# Residue swaps in a nanobody against a Sphingobacterium lipocalin-like protein

The target was a lipocalin-like protein from Sphingobacterium. Its site comprised strands bearing both hydrophobic and charged side chains, together with adjoining loops. All structures and outcomes here were computed rather than measured, so every effect on binding is a prediction.

Target sequence: MRPILLIIFILFIGRSGAQTLEIPDRIKSAFTGTWAYETRFQTNTVVIWFEPGNEYANFKDIGSGEAPPRTFRAQLKGKVLFIPAKLGLNDELEMEVIKGKLNLRAKSIIWDETGNMVKTGTVETRIFKRTTKKK

Starting nanobody (VHH): EVQLLESGGGLVQPGGSLRLSCAASGFFIRLSTMYWVRQAPGKGPEWVSTIIVVDDTTYYADSVKGRFTISRDNSKNTLYLQMNSLRAEDTAVYYCAKYGPLIGFPGDSYRGQGTLVTVSS

Predicted starting complex, target first:
């Protein structure tokens, strides 16, 4: 059994006015599943699911399978799932399902010596297709 | 411009030891989660070890646990892999790598050109 590197990041979303505590069923249906991005060299896999009562999505980055997967908590902002950048762990990620395909946008962050964000770098977009393959 | 340069590979007899180095530029190792991957001739890549940025928690593949140690020297911006009790099956090209937003994400995968370790009697 391989050790699993679990990275859990929870955002507290600020509020103004009325607040919904549950993610709508249509959002859950749109995002839930196993998604693959294929190139001629490798297949990268991510898994998205929701647990009852939670205000966040679970996002599991399997990559190409050669290193331990990483799991994140993604917050819903409108129709976008968001994972903020965390120093040394991950860049900023946004996910949106458009016409049944998962559009994943990754934004690089440049950090200074004290761990402060000093610059945003390039944005890279990958479009993942839903797959029936598990794991 | 992230750059990683592995060194310290060579030919060693079974039971021997080697220390691999990975010099980094363009980013601070102390602020990064880093890992080692190896690729034996004719085989796919195999994860070896990870060191976590926040608390230096380390993880190892079962095949190397107890024999290999990942560490870093932040003053030299250098990652290390101490390899003891080497076996023939440890023969591979060893790469150090910096974690990006997703494992295997094109354009954000940073690793060096590798250093060859050959374990042979």

Numbering is sequential along each chain, with no antibody scheme applied. At the start, the binder's CDR3 lay against target strand residues including D61, L104, A106 and E124, while CDR1 and CDR2 met the target loop around G88. Each trial was built on and compared with the reference, the best design up to that point.

## Trial 1: I103->G

Binder I103, in CDR3, hydrogen-bonded through its backbone to target D61. I103->G was expected to leave binding about as it was, and was not kept. The pose shifted, and the glycine backbone bonded to target R126 instead. One backbone bond may have substituted for the other.

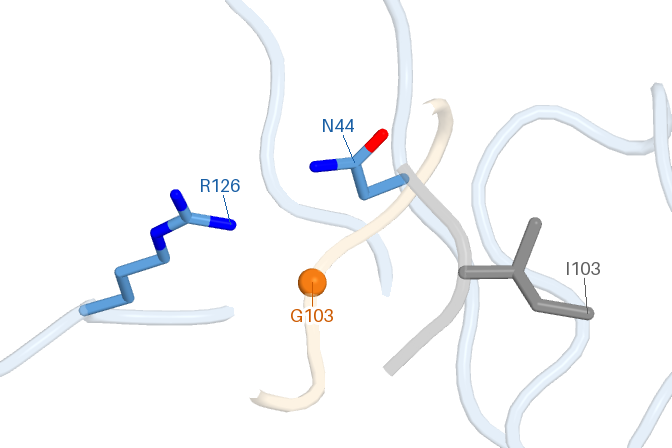
I103->G near target N44 and R126, with the old binder laid onto the new pose (old side chain gray, new residue orange, target residues blue). The close-ups each come from a single predicted structure, whose polar contacts are dashed; a bond that most other predictions lack is treated as absent in the text.

## Trial 2: G107->P

Binder G107, in CDR3, only grazed target E124. The predicted grip of the G107->P variant tightened, and it became the reference. Proline rested against E124 in a shifted pose, where binder L102 reached target F128 and binder I103 met target D61 and G63. Proline restricts the backbone, so it may have held CDR3 in a shape suited to the strands.

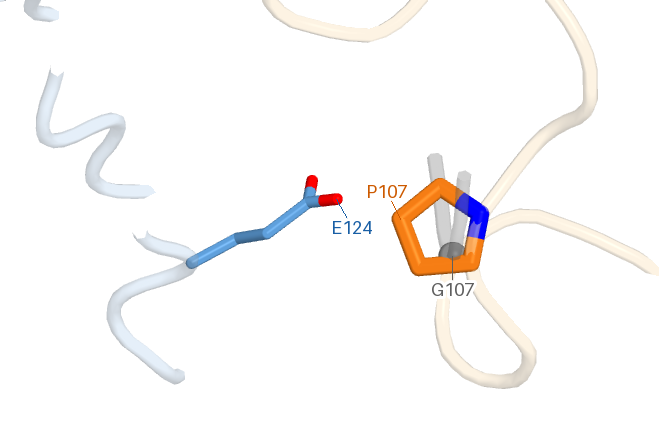
G107->P beside target E124.

## Trial 3: S32->D, V54->P and P101->M

Binder S32 (CDR1) and V54 (CDR2) brushed target G88 and L89, respectively, while binder P101 (CDR3) lay against target A106. For these swaps, computed binding was steady, and the reference stood. Aspartate still brushed G88, the new proline had no consistent partner, and methionine kept the A106 contact. Little had changed at the interface.

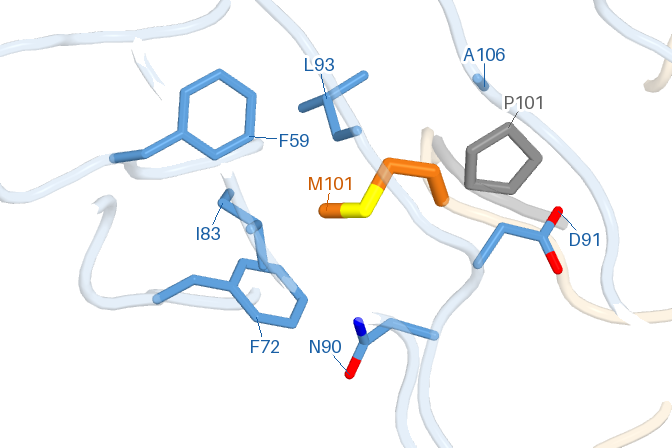
P101->M among target F59, F72, D91, L93 and A106.

## Trial 4: I103->Q

Besides its backbone bond, binder I103 now pressed against target D61, G63 and P69. I103->Q was expected to leave binding essentially unchanged, so isoleucine stayed. Glutamine retained the D61 contacts and added hydrogen bonds to the backbones of target D61 and P68. These perhaps only offset the lost packing with G63 and P69.

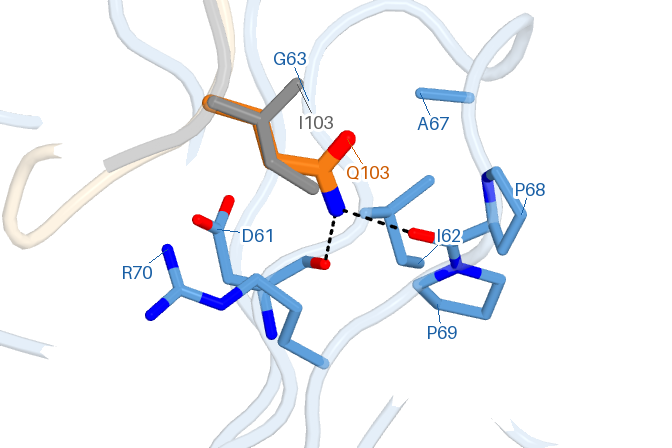
I103->Q near target D61, G63, P68 and P69.

## Trial 5: L31->R, Y59->W and I103->E

Binder L31 (CDR1) touched target L87 and E113, binder Y59 (CDR2) touched target P68, and binder I103 sat against target D61, G63 and P69. The modelled grip of this variant loosened, and it was dropped.

Arginine kept L87 and bonded to the E113 backbone, and tryptophan kept P68. Glutamate retained only the backbone bond to D61, while binder L102 lost target F128. Repulsion between glutamate and D61 was a plausible cause, though no swap was isolated.

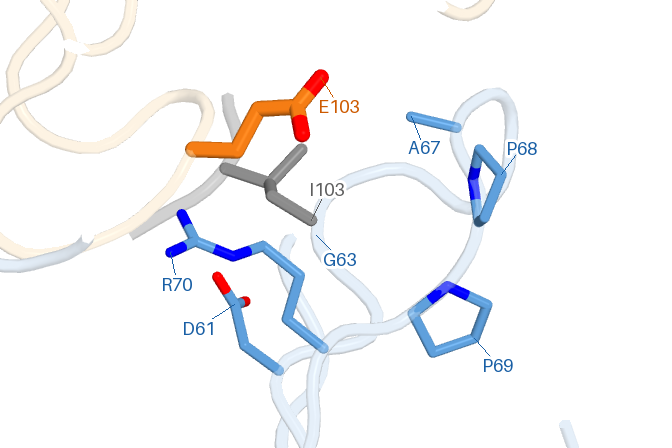
I103->E near target D61, G63, P69 and R70.

## Trial 6: G26->Y, T33->N and I103->H

In the binder's CDR1, G26 skimmed target I110 and T33 hydrogen-bonded to the backbone of target G88. Binder I103 still lay on target D61. For the three swaps together, predicted binding was lower, and none was kept.

Tyrosine still only skimmed I110, while histidine fitted against target D61, G63 and A67 and bonded to the P68 backbone. Asparagine lost the G88 bond, and binder Y110 lost its bond to target D91. Those losses may have outweighed the histidine contacts.

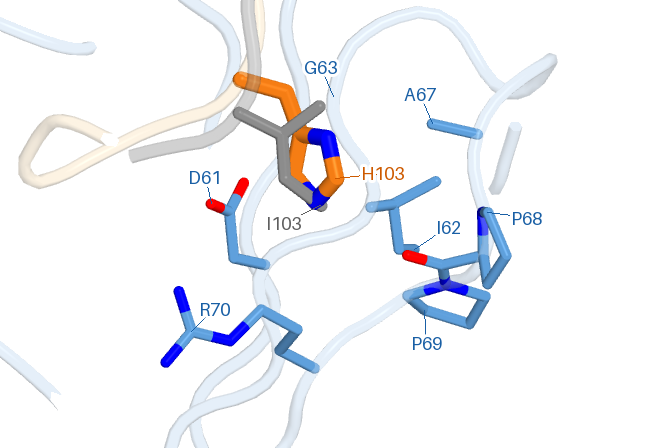
I103->H near target D61, G63, A67 and P68.

## Trial 7: P107->A

Binder P107 rested on target E124. P107->A was expected to weaken binding, so proline remained. Alanine made only glancing contact with target E124 and R126. Removing the ring probably cost both packing and backbone restraint.

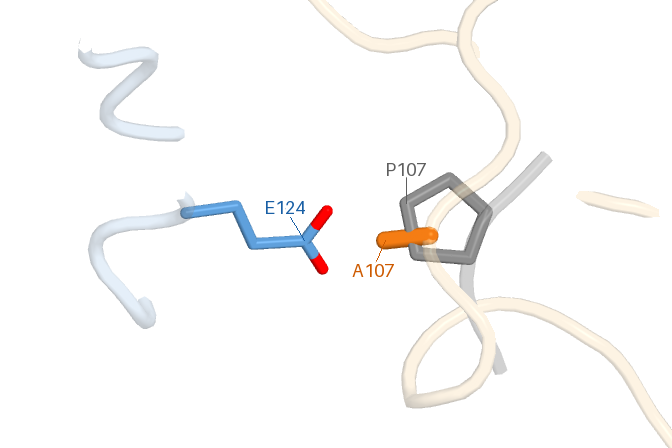
P107->A beside target E124.

## Trial 8: P107->N

The same binder proline, seated against target E124, was swapped for a polar amide. The computed grip of the P107->N variant loosened, leaving the reference in place. Asparagine both touched E124 and hydrogen-bonded to it, so the contacts did not explain the decline. This suggested that proline's value lay in shaping the loop.

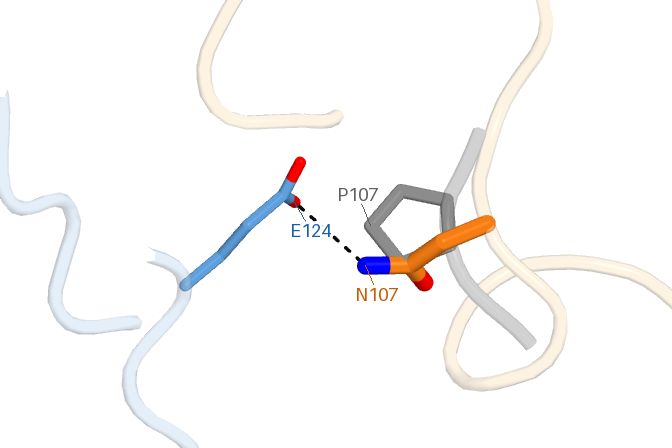
P107->N beside target E124.

## Trial 9: D55->E

Binder D55, in CDR2, had no lasting contact with the target. For D55->E, predicted binding was higher, and the swap was carried forward. Glutamate lay against target L89, and contact with target G88 passed from binder V53 to V54. With the charge unchanged, the extra methylene probably supplied the reach to meet the leucine.

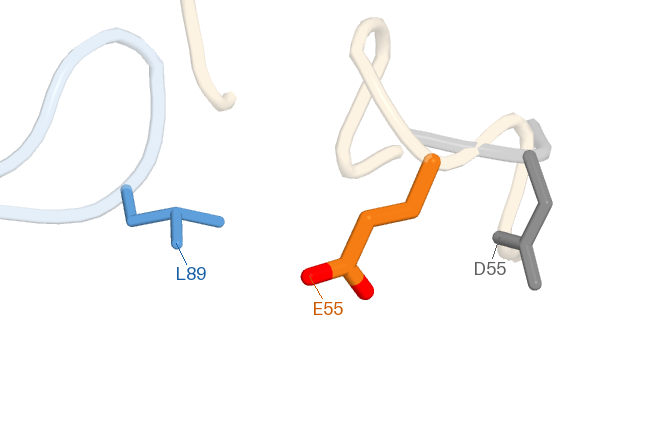
D55->E beside target L89.

## Trial 10: I103->Q alongside E55

In the new reference, binder I103 contacted target D61, G63, P69 and R70. Here I103->Q was expected to improve binding, and it joined the reference.

Glutamine again bonded to the backbones of target D61 and P68, as a neutral amide can without repelling the nearby acid. A backbone bond to target Q42 moved from binder P45 to F105. The glutamine contacts matched those in trial 4, so they did not explain the different outcome; the benefit apparently depended on the surrounding design.

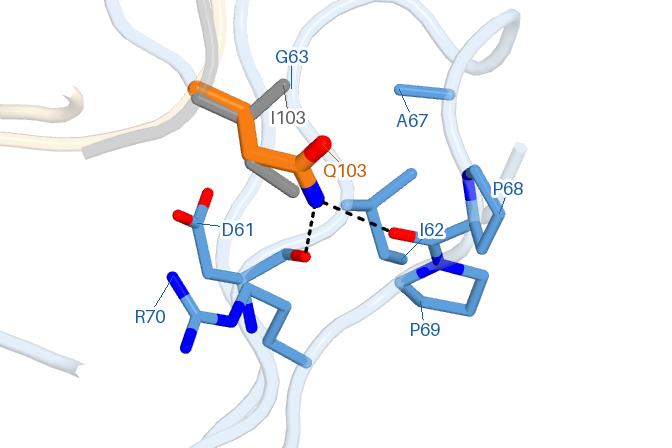
I103->Q near target D61, P68, P69 and R70.

## Trial 11: L102->Y

Binder L102, in CDR3, nestled among target F59, D61, L104 and F128. The predicted grip of the L102->Y variant loosened, and leucine was retained. Tyrosine kept target L104 but left both phenylalanines, meeting target L93, A106 and R126 and bonding to the E124 backbone. The larger, hydroxyl-bearing ring seemed a poor fit for leucine's mostly hydrophobic spot.

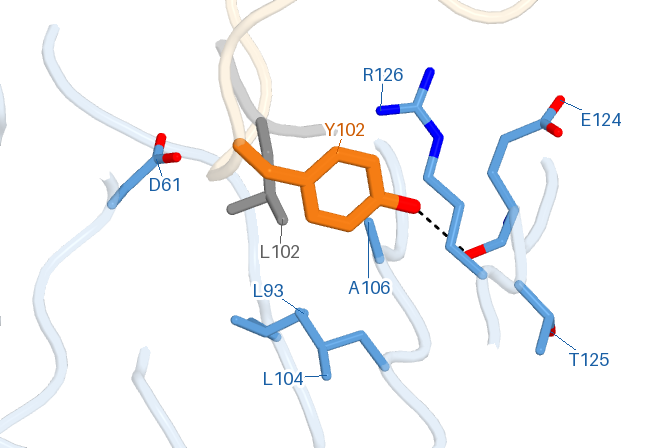
L102->Y among target L93, L104, A106, E124 and R126.

## Trial 12: F27->D, S32->T and G100->N

Binder F27 (CDR1) had no regular target partner, while binder S32 and G100 (CDR3) lightly touched target G88 and D91, respectively. For this combination, modelled binding was lower, and it was set aside.

None of the new side chains made firm contact. The binder gained contacts at target G88 and L89, but its Y99, P101 and L102 lost their packing with target R70, A106 and F59, respectively. Asparagine may have displaced CDR3, although the other swaps could have contributed.

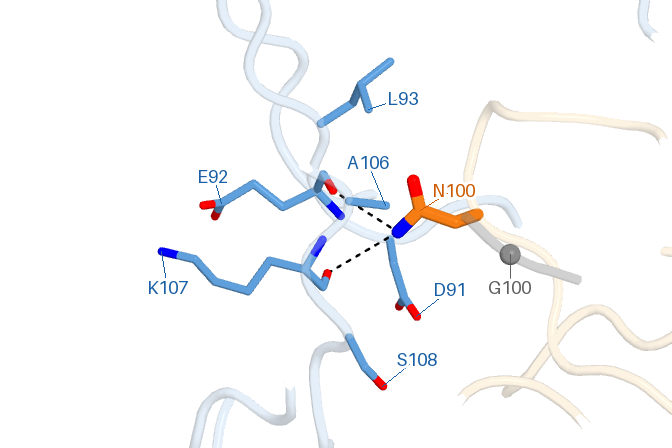
G100->N near target D91, E92, L93, A106 and K107.

## Trial 13: T33->F

Binder T33 held the backbone of target G88 through both its own backbone and its hydroxyl. T33->F was expected to weaken binding, and was not adopted. Phenylalanine leaned on target R70 and L89, but both hydrogen bonds disappeared. Together with the asparagine variant, this suggested that the loop suited threonine's short reach and hydroxyl.

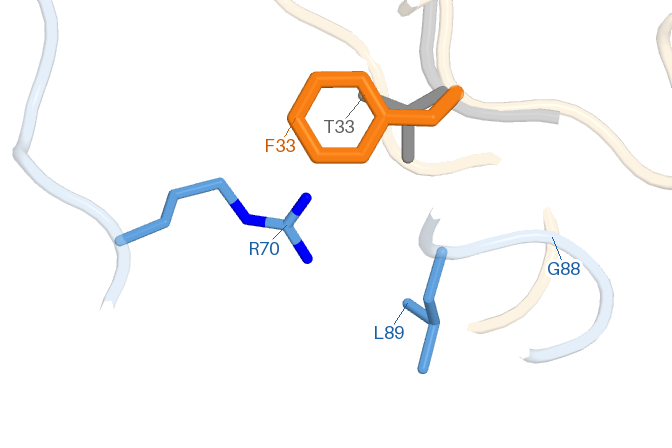
T33->F near target R70, G88 and L89.

## Trial 14: P101->G

Binder P101 lay against target A106, E124 and R126. The computed grip of the P101->G variant neither tightened nor loosened appreciably, so the reference held.

Glycine made only faint contacts, including target N90, D91 and L93. Binder L102 traded target F59 and F128 for R126, and binder Y99 lost its bond to target D61 but met L89. Gains and losses appeared to cancel.

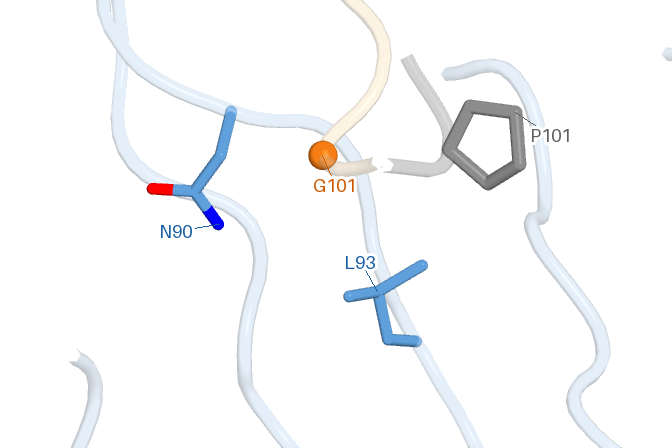
P101->G near target N90 and L93, with the old binder laid onto the new pose.

## Trial 15: S32->H, Y59->M and P107->R

Binder S32 grazed target G88, while binder Y59 and P107 sat on target P68 and E124, respectively. For these swaps, predicted binding was far lower, and all were discarded.

Histidine met target W111, methionine kept P68, and arginine formed a salt bridge with E124. However, binder Y99 lost target D61 and N90, and binder F105 lost its bond to target Q42. Loss of proline's restraint would fit trials 7 and 8, but the large drop could not be assigned to one swap.

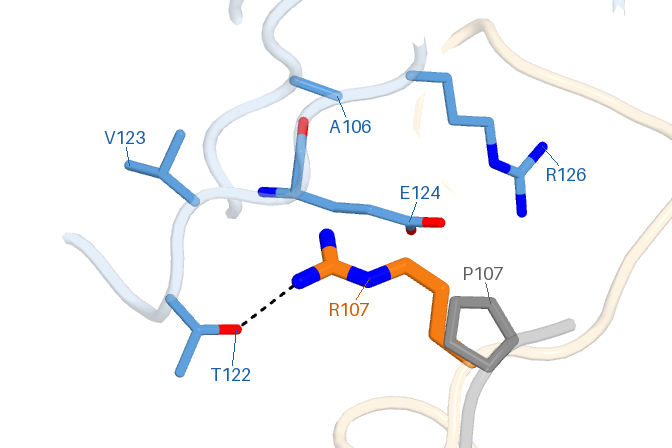
P107->R near target T122, E124 and R126.

## Trial 16: Y99->G, P101->G and S109->D

In the binder's CDR3, Y99 bonded to target D61 and touched R70 and N90. Binder P101 met target A106, E124 and R126, and binder S109 bonded to target E124. Together the swaps were expected to improve binding, and the variant became the reference.

Binder G99 scarcely reached target D91, but the backbone of binder G101 bonded to target R70 and D91, and binder G100 paired with the D91 backbone. Binder D109 bonded to and rested on target T122. Binder K98 exchanged a salt bridge with D91 for a hydrogen bond to target S108, and binder L102 again traded target F59 and F128 for R126.

Three consecutive glycines may have let the main chain approach more closely. Since P101->G alone had been neutral, the gain apparently required at least one of its companions.

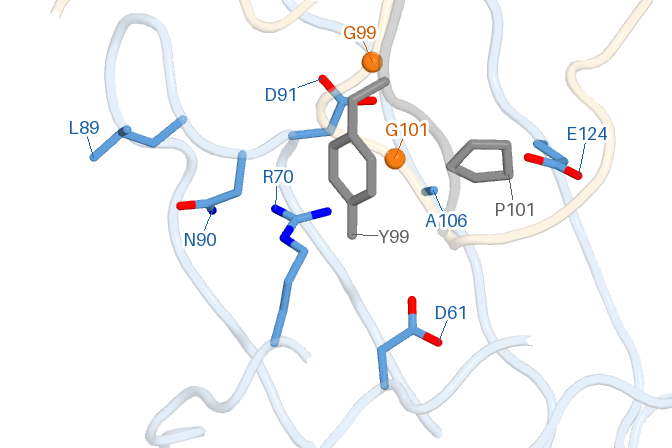
P101->G and Y99->G near target D61, R70, N90 and D91.

## The resulting design

The best design overall came from trial 16. It carried D55->E, Y99->G, P101->G, I103->Q, G107->P and S109->D, and was predicted to bind far better than the start, with a confidently modelled interface.

Final sequence: EVQLLESGGGLVQPGGSLRLSCAASGFFIRLSTMYWVRQAPGKGPEWVSTIIVVEDTTYYADSVKGRFTISRDNSKNTLYLQMNSLRAEDTAVYYCAKGGGLQGFPPDDYRGQGTLVTVSS

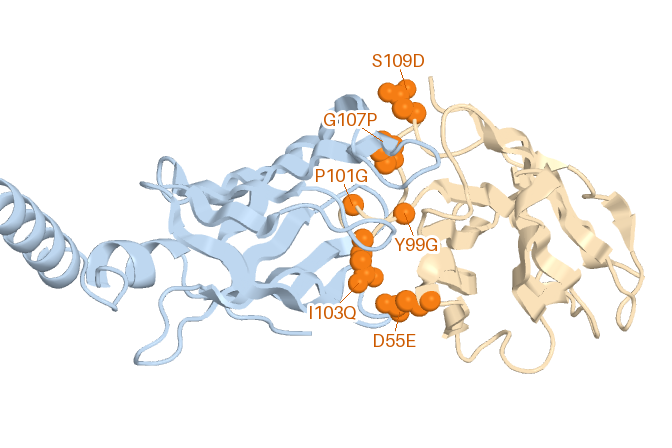
The final complex, with the target pale blue, the binder pale orange and side chains that differ from the start as orange spheres.

## What this target wants from a binder

The predictions favored a CDR3 fitted closely to the strands. On the binder, that meant proline at 107 against target E124, leucine at 102 against target L104 and, once binder E55 was present, glutamine at 103 bonding to the target backbone. Glycines at binder 99 to 101 near target D91 and aspartate at binder 109 near target T122 were favored as a set.

At the target's G88 and L89 loop, the models preferred a small hydrogen-bonding threonine at binder 33 and the longer acid, glutamate, at 55. Binder F28, R30, P45, W47 and Y110 also supported the interface but were never varied.

The predictions argued against replacing binder P107 or placing bulky aromatics at 33 or 102 and, less certainly, against an acid at 103. An added hydrogen bond or salt bridge did not ensure better predicted binding, particularly when it came at the cost of that proline.